# Edits to a minibinder against the terminase large subunit

The target is the terminase large subunit from Enterobacterales, possibly a single domain of it.

Target sequence: MSRKSYLNVNAANQYARDVVRGKIEVGRYVREACQRHLDNLNQEKATSFKYRFDKDRAEQAAKFIQLLPHTKGEWAFKRMPITLEPWQLFIVCSVFGWVHKGSRLRIRYSASLSPFSLTMH

Starting binder sequence: DNEFVIKGEEFLVSDYKEELRAMGVDPSKYDEDSIVMVFRMSNGDGRVIMTLVVDFKKGTIEIVKLSPEVSESQKSFALQVGRVALLKDKQ

A model of the two together, with the target as the first chain:
């Protein structure tokens, strides 16, 4: 089996760190989403924390979206996979990577709303 | 620039009609037993500038809100997020 590589997840998390540290200027709402993601990553190992970040799921989603053909057919815009920018990778990885620890339900989490706010659905 | 966040939430239509209406989603357009995912894109000030509904039963994606400031590239990216949700859900 090939060894797993998390290049897209790593880029997403680096974007979040760069935002929080002020290296990338963004609006407050985006900065708060990045901070929440990083805080949740630090808490995910705690038994009381209900969510975990599934790096495999996040990496697959990021790879998948970058490999989707543009619009119609298989017009080989072959020079591309579409390379997502770091902020786009952060969105994709945050949206698809966070899951409830005891469930595979499709009630999924976004970077803008920490997993904590989704428990009531 | 192009920085924004997307929040995605799933709803069983029959159980969450008022929540859907509050987000600008008309629940009467969906089957009662549909599960929909609502994606809301927010700019850096927290204002919702685009709303998508993915209907997992019908396999459809609908834009229900699109502010004029959303660029074609932002719109295309958000639609791709919806497509990923739809395709991954069938697995």
């Amino acid at each position: 089996m090939s060894r797993k590589s998390y290049l897209n997840v790593n880029a997403a998390n680096q974007y979040a760190r760069d935002v929080v540290r002020g290296k990338i200027e963004v609006g407050r709402y985006v900065r708060e989403a990045c901070q929440r993601h990083l805080d949740n990553l630090n808490q995910e190992k705690a038994t009381s924390f209900k969510y975990r970040f599934d790096k495999d799921r996040a990496e697959q989603a990021a790879k998948f979206i970058q490999l989707l053909p543009h619009t119609k057919g298989e017009w080989a815009f072959k020079r591309m996979p579409i390379t997502l920018e770091p902020w786009q990778l952060f969105i994709v990885c945050s949206v698809f990577g966070w899951v409830h620890k005891g469930s595979r339900l499709r009630i999924r989490y976004s970077a803008s709303l920490s997993p904590f706010s989704l428990t009531m659905h | 620039d192009n920085e924004f966040v997307i929040k995605g939430e799933e709803f069983l239509v029959s159980d969450y009609k008022e929540e859907l209406r509050a987000m600008g989603v008309d629940p009467s357009k969906y089957d009662e037993d549909s599960i929909v995912m609502v994606f809301r894109m927010s700019n850096g000030d927290g204002r919702v500038i685009m709303t998508l509904v993915v209907d997992f039963k019908k396999g459809t994606i609908e834009i229900v809100k699109l502010s004029p400031e959303v660029s074609e590239s932002q719109k295309s990216f958000a639609l791709q997020v919806g497509r990923v949700a739809l395709l991954k859900d069938k697995q």

All structures and binding outcomes here are computed rather than measured, and may be mistaken.

1. The binder edits S42F and D89K come out ahead of the starting design in the prediction. On the binder's second strand, F42 replaces serine against target Y29, plausibly giving that ring a broader partner. K89 gives up a salt bridge to target R106. The edits are not tested separately, and both carry forward into the running best.

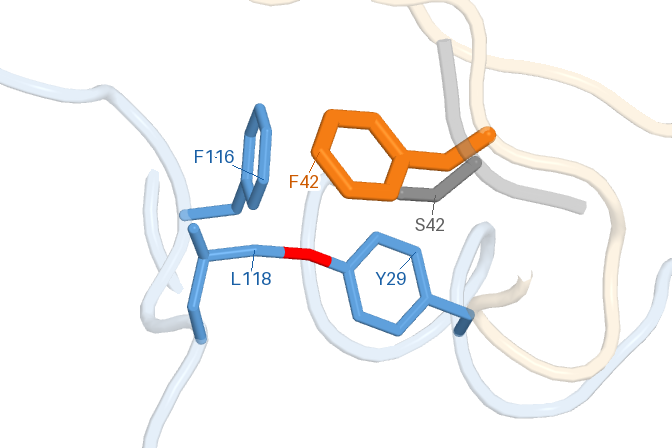
S42F beside target Y29, F116 and L118, with the old side chain gray, the new one orange and target residues blue. In every panel, a dashed line is a polar contact in that particular model; the text goes by what most predictions agree on, which may be fewer bonds.

2. With L12V, F42V, S76F and L87D, the candidate comes out behind in the prediction. Binder F76 gains packing against target F77 and M80, while position 12 stays outside the interface. However, target Y29 now meets a smaller side chain and target F64 a charged one, either of which could be costly. The binder shifts, and its A85 leaves target F96.

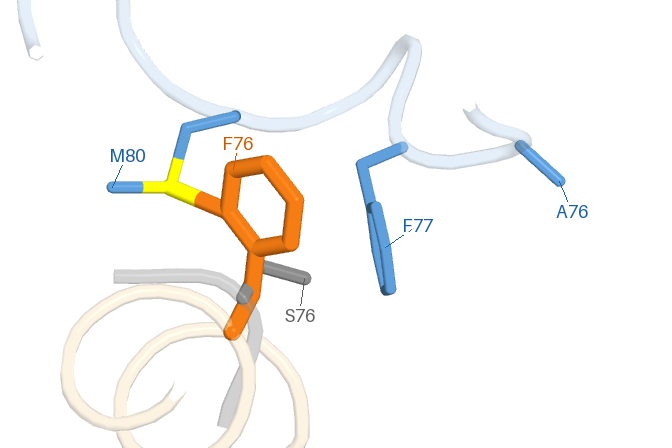
S76F with target A76, F77 and M80.

3. G46V with V84W is predicted to be severely damaging. No reliable binding pose emerges. In the running best, binder V84 sits against target F64, I65 and F96, and binder G46 grazes target Y29. Both replacements add bulk, so crowding is a possible cause.

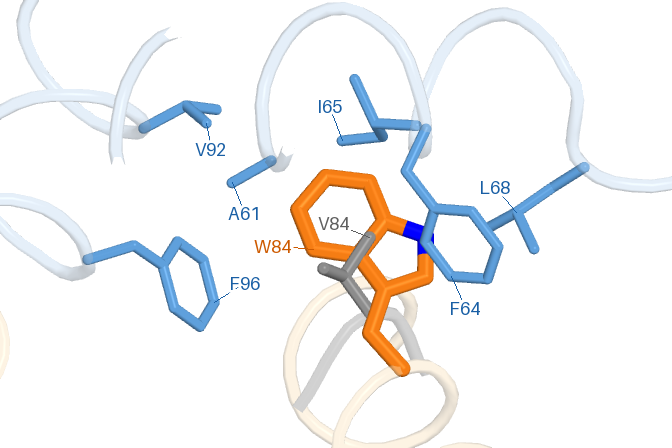
V84W laid onto the earlier design's pose, near target F64, I65 and F96.

4. N2I and F77Y come out behind in the prediction. Binder I2 only brushes target W87. On the binder's second helix, Y77 hydrogen-bonds to the backbone of target Q88 and reaches target I65, but loses target M80, L84 and V92 as the pose moves. A hydroxyl may fit poorly in this largely nonpolar site.

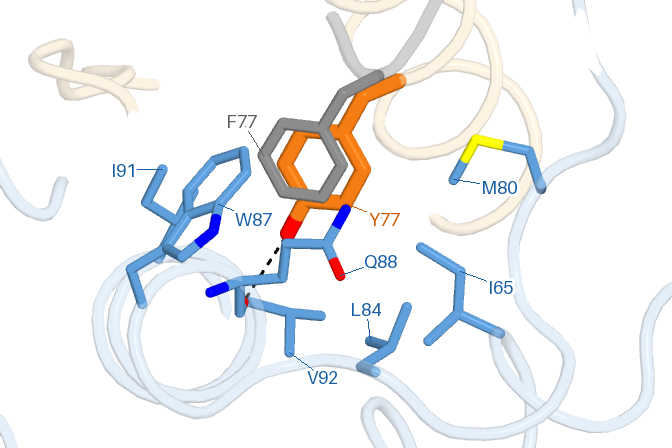
F77Y among target I65, L84, Q88, I91 and V92.

5. The K7P and G44P candidate comes out far behind in the prediction. Binder position 7 loses target L118, and position 44 loses its backbone hydrogen bonds to target R28 and Y29. Proline lacks an amide hydrogen and restricts the backbone, which probably disturbs both strand and loop. Binder F4 also leaves target W87 and I91.

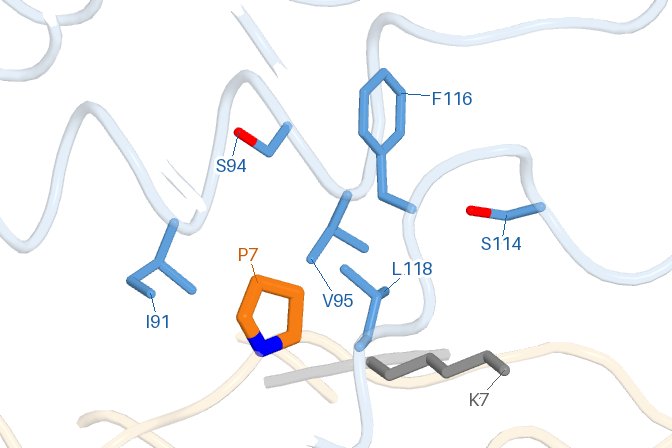
K7P near target V95, F116 and L118.

6. Together, E3N and L87F are predicted to be advantageous. Where binder E3 only skims the surface, N3 rests against target V26 and hydrogen-bonds to the backbone of target G27 in an adjusted pose. Binder F87 keeps the contact with target F64, now between aromatic side chains. Either edit could help, and both enter the running best.

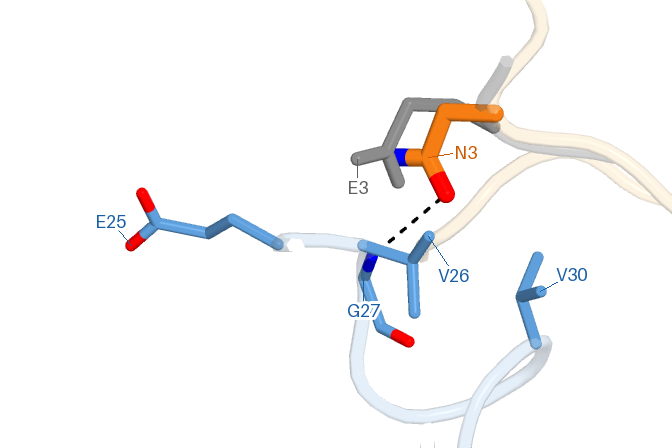
E3N beside target E25, V26, G27 and V30.

7. E9V plus G44L is predicted to be strongly damaging. Binder position 9 makes only glancing contacts before and after, whereas L44 loses the backbone bonds to target R28 and Y29. The binder's N3, V5 and I6 also lose contacts as it moves. Glycine may allow a close approach that a side chain prevents.

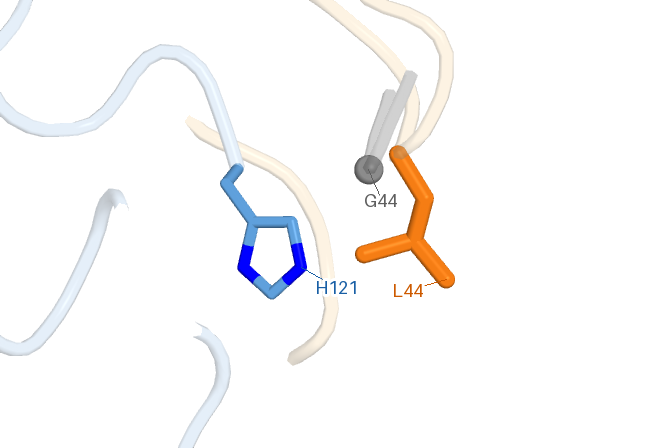
G44L near target H121, with the old binder laid onto the new pose.

8. Combining N2L, E9Q, V81E and F87D puts the candidate far behind in the prediction. It cannot be placed on the target with confidence. Binder V81 and F87 normally cover target F96 and F64, respectively, so the cost of burying acids against those rings is a likely contributor.

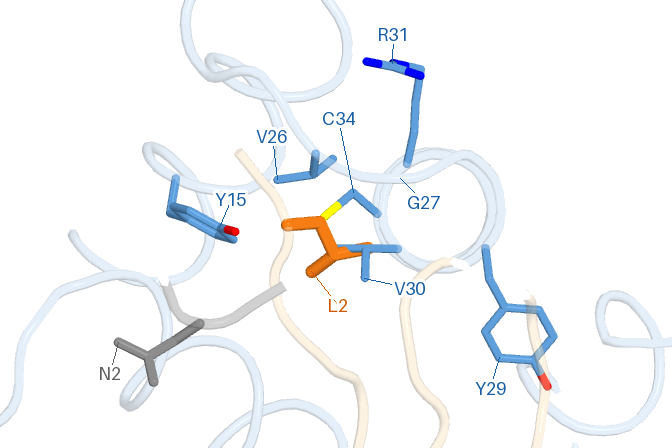
N2L laid onto the earlier design's pose, with target V26, G27, Y29 and V30.

9. G8M, N43W, V84W and K88Q are predicted to be severely damaging as a set. Binder M8 reaches target V95, and binder W84 adds target Q60 and A61 to the valine's contacts. Yet the pose changes, breaking the bond from binder G44 to target R28 and separating binder Q80 from target I65. The added bulk may push the binder out of place.

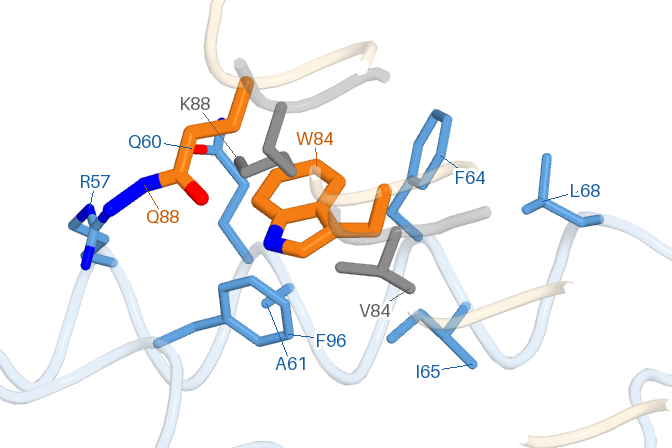
V84W and K88Q with target R57, Q60, F64 and F96.

10. The pair G44N and F77V comes out far behind in the prediction. Binder N44 hydrogen-bonds to the backbone of target G27 and R28, but the original backbone pairing is gone. Binder V77 touches target W87 and Q88 while losing target L84, I91 and V92, suggesting that valine is too short to fill the phenylalanine's site.

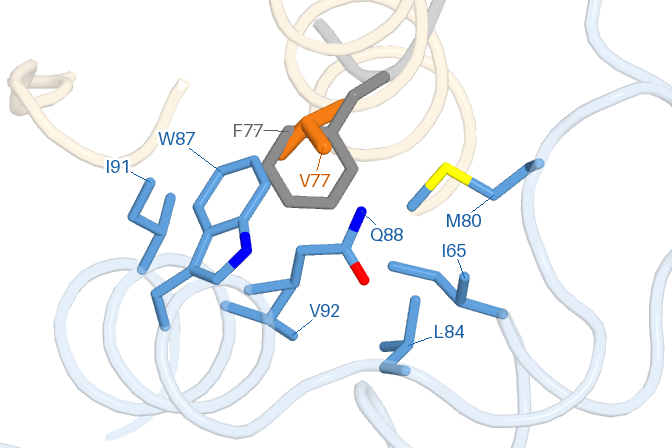
F77V among target L84, W87, Q88, I91 and V92.

11. N2W with V5S is predicted to be strongly damaging. Binder W2 keeps the contact with target W87. Binder V5 fits against target Y29, V30 and A33, whereas the smaller, polar serine makes only light contacts. Losing this packing may loosen the neighboring interface, since binder G44 also loses its backbone bonds to the target.

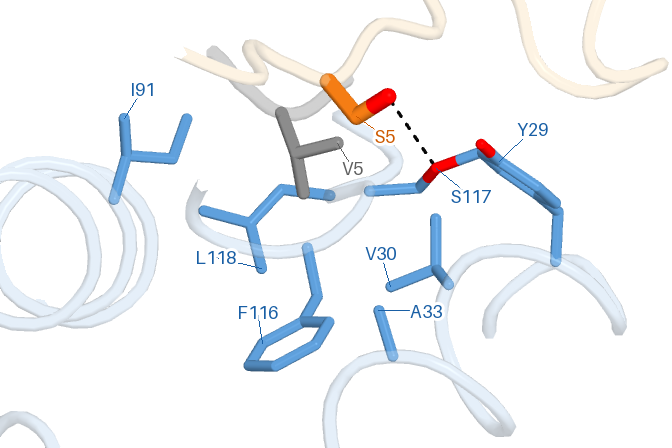
V5S beside target Y29, V30 and A33.

12. M23K and V81A leave the candidate behind in the prediction. Binder position 23 has no lasting target contact in either form. Binder V81 packs against target F96, but alanine only grazes it and target I65, making lost nonpolar packing the likelier explanation.

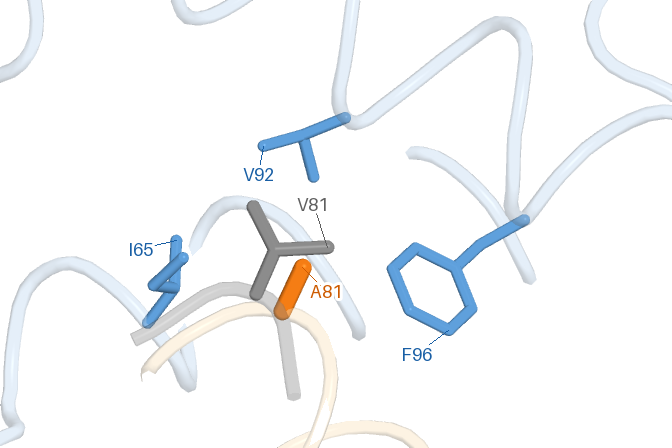
V81A with target I65, V92 and F96.

13. F11L and V84L are predicted to be tolerated, about level with the running best. Binder position 11 makes no steady contact. Binder L84 retains target F64 and F96 and trades target I65 for A61, so the site seems to accept a modestly larger aliphatic residue. Neither edit is kept.

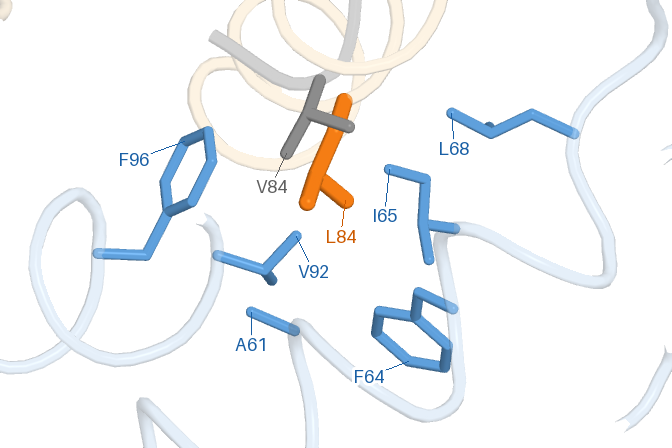
V84L among target A61, F64, I65 and F96.

14. A candidate carrying N2F, Y16L, F77S and V81W comes out far behind in the prediction. Its pose is too uncertain to interpret. F77S removes the ring that lies against target L84, Q88, I91 and V92, while V81W may crowd target F96, but their shares of the loss are unknown.

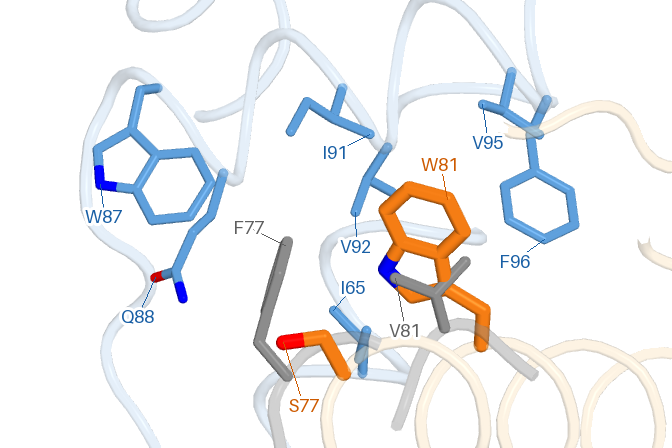
V81W and F77S with target Q88, I91, V92 and F96.

15. G46F and Q80H are predicted to be damaging. Binder F46 now lies against target R28 and Y29, and binder H80 keeps target I65 while adding target L68 and I82. The pose shifts, but these added contacts do not explain the decline.

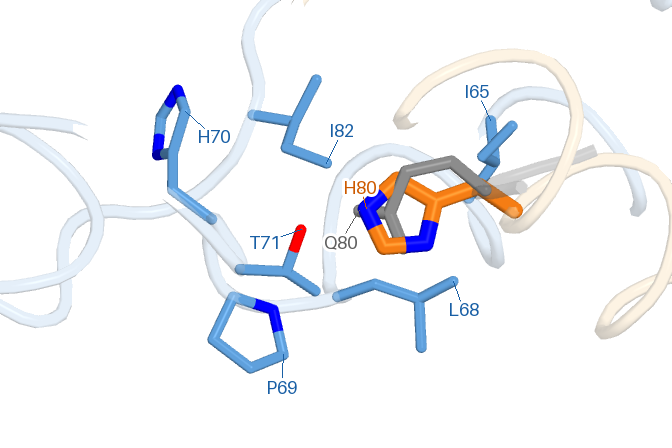
Q80H near target I65, L68 and I82.

16. With K7L and L12M, the candidate comes out about even in the prediction. Binder L7 drops the lysine's contact with target Y29, which apparently matters little, and position 12 remains off the interface. The running best is unchanged.

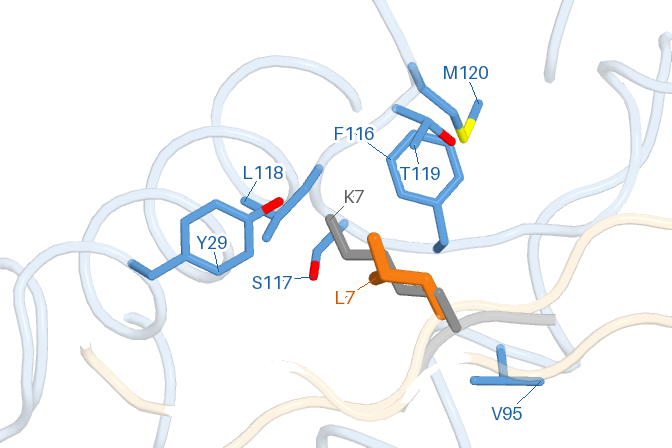
K7L near target Y29, V95 and L118.

17. K7W, F87L, K88L and K89D come out ahead in the prediction. Binder W7 exchanges target Y29 for the nonpolar V95 and L113. Binder L88 packs against target Q60, F64 and F96, where lysine only brushes Q60. Binder L87 meets target F64 and L68, while binder D89 has no steady partner. As the pose adjusts, binder F39 gains target F96 and binder N3 loses target V26. Wider hydrophobic coverage probably helps, though no edit is isolated. All four are kept.

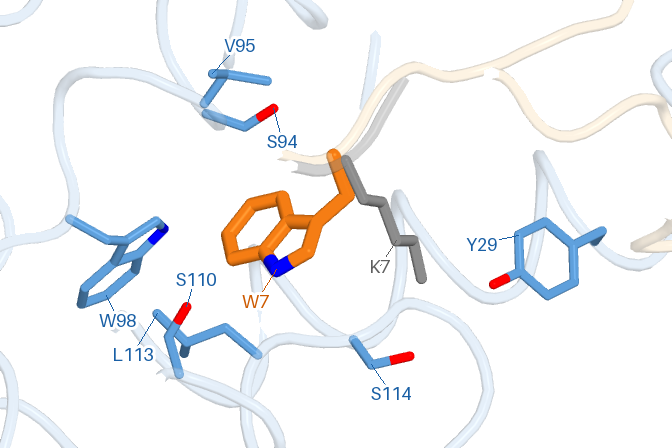
K7W with target Y29, V95 and L113.

Candidate 17 is the best overall, far ahead of the start in the prediction and with a confidently modelled interface. Its net edits are E3N, K7W, S42F and K88L, since positions 87 and 89 return to their starting residues.

Final binder sequence: DNNFVIWGEEFLVSDYKEELRAMGVDPSKYDEDSIVMVFRMFNGDGRVIMTLVVDFKKGTIEIVKLSPEVSESQKSFALQVGRVALLLDKQ

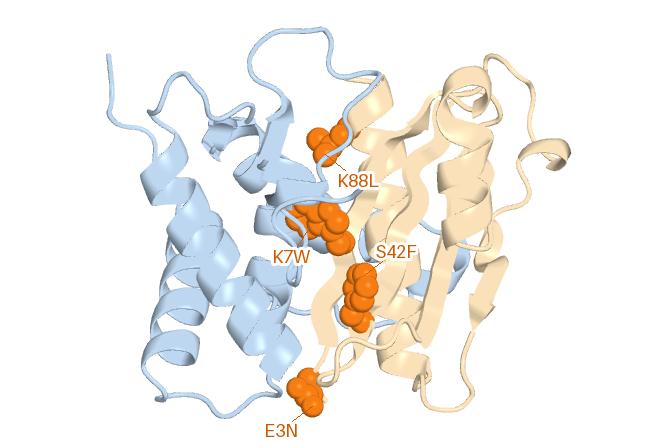
The final complex, with the target pale blue, the binder pale orange and side chains that differ from the start as orange spheres.

The predictions favor a nonpolar face on the binder's second helix, sized to fit the target's helices. This means phenylalanine at binder position 77 against target I91 and V92, valine at 81 against target F96, and valine or leucine at 84 against target F64 and F96. Leucine or phenylalanine at binder position 87 and leucine at 88 extend that face.

On the binder's strands, they favor hydrophobic residues: F4 and I6 against target I91, V5 against target Y29, V30 and A33, W7 against target V95 and L113, and F42 against target Y29. In the binder's loops, they favor N3 bonding to target G27 and, especially, G44 pairing with the backbone of target R28 and Y29.

Because the edits come in groups, individual preferences remain inferences. On that basis, the predictions argue against replacing binder G44, shrinking positions 5, 77 or 81, placing tyrosine at 77 or tryptophan at 81 or 84, and setting acids at 81 or 87 against the target's aromatic rings.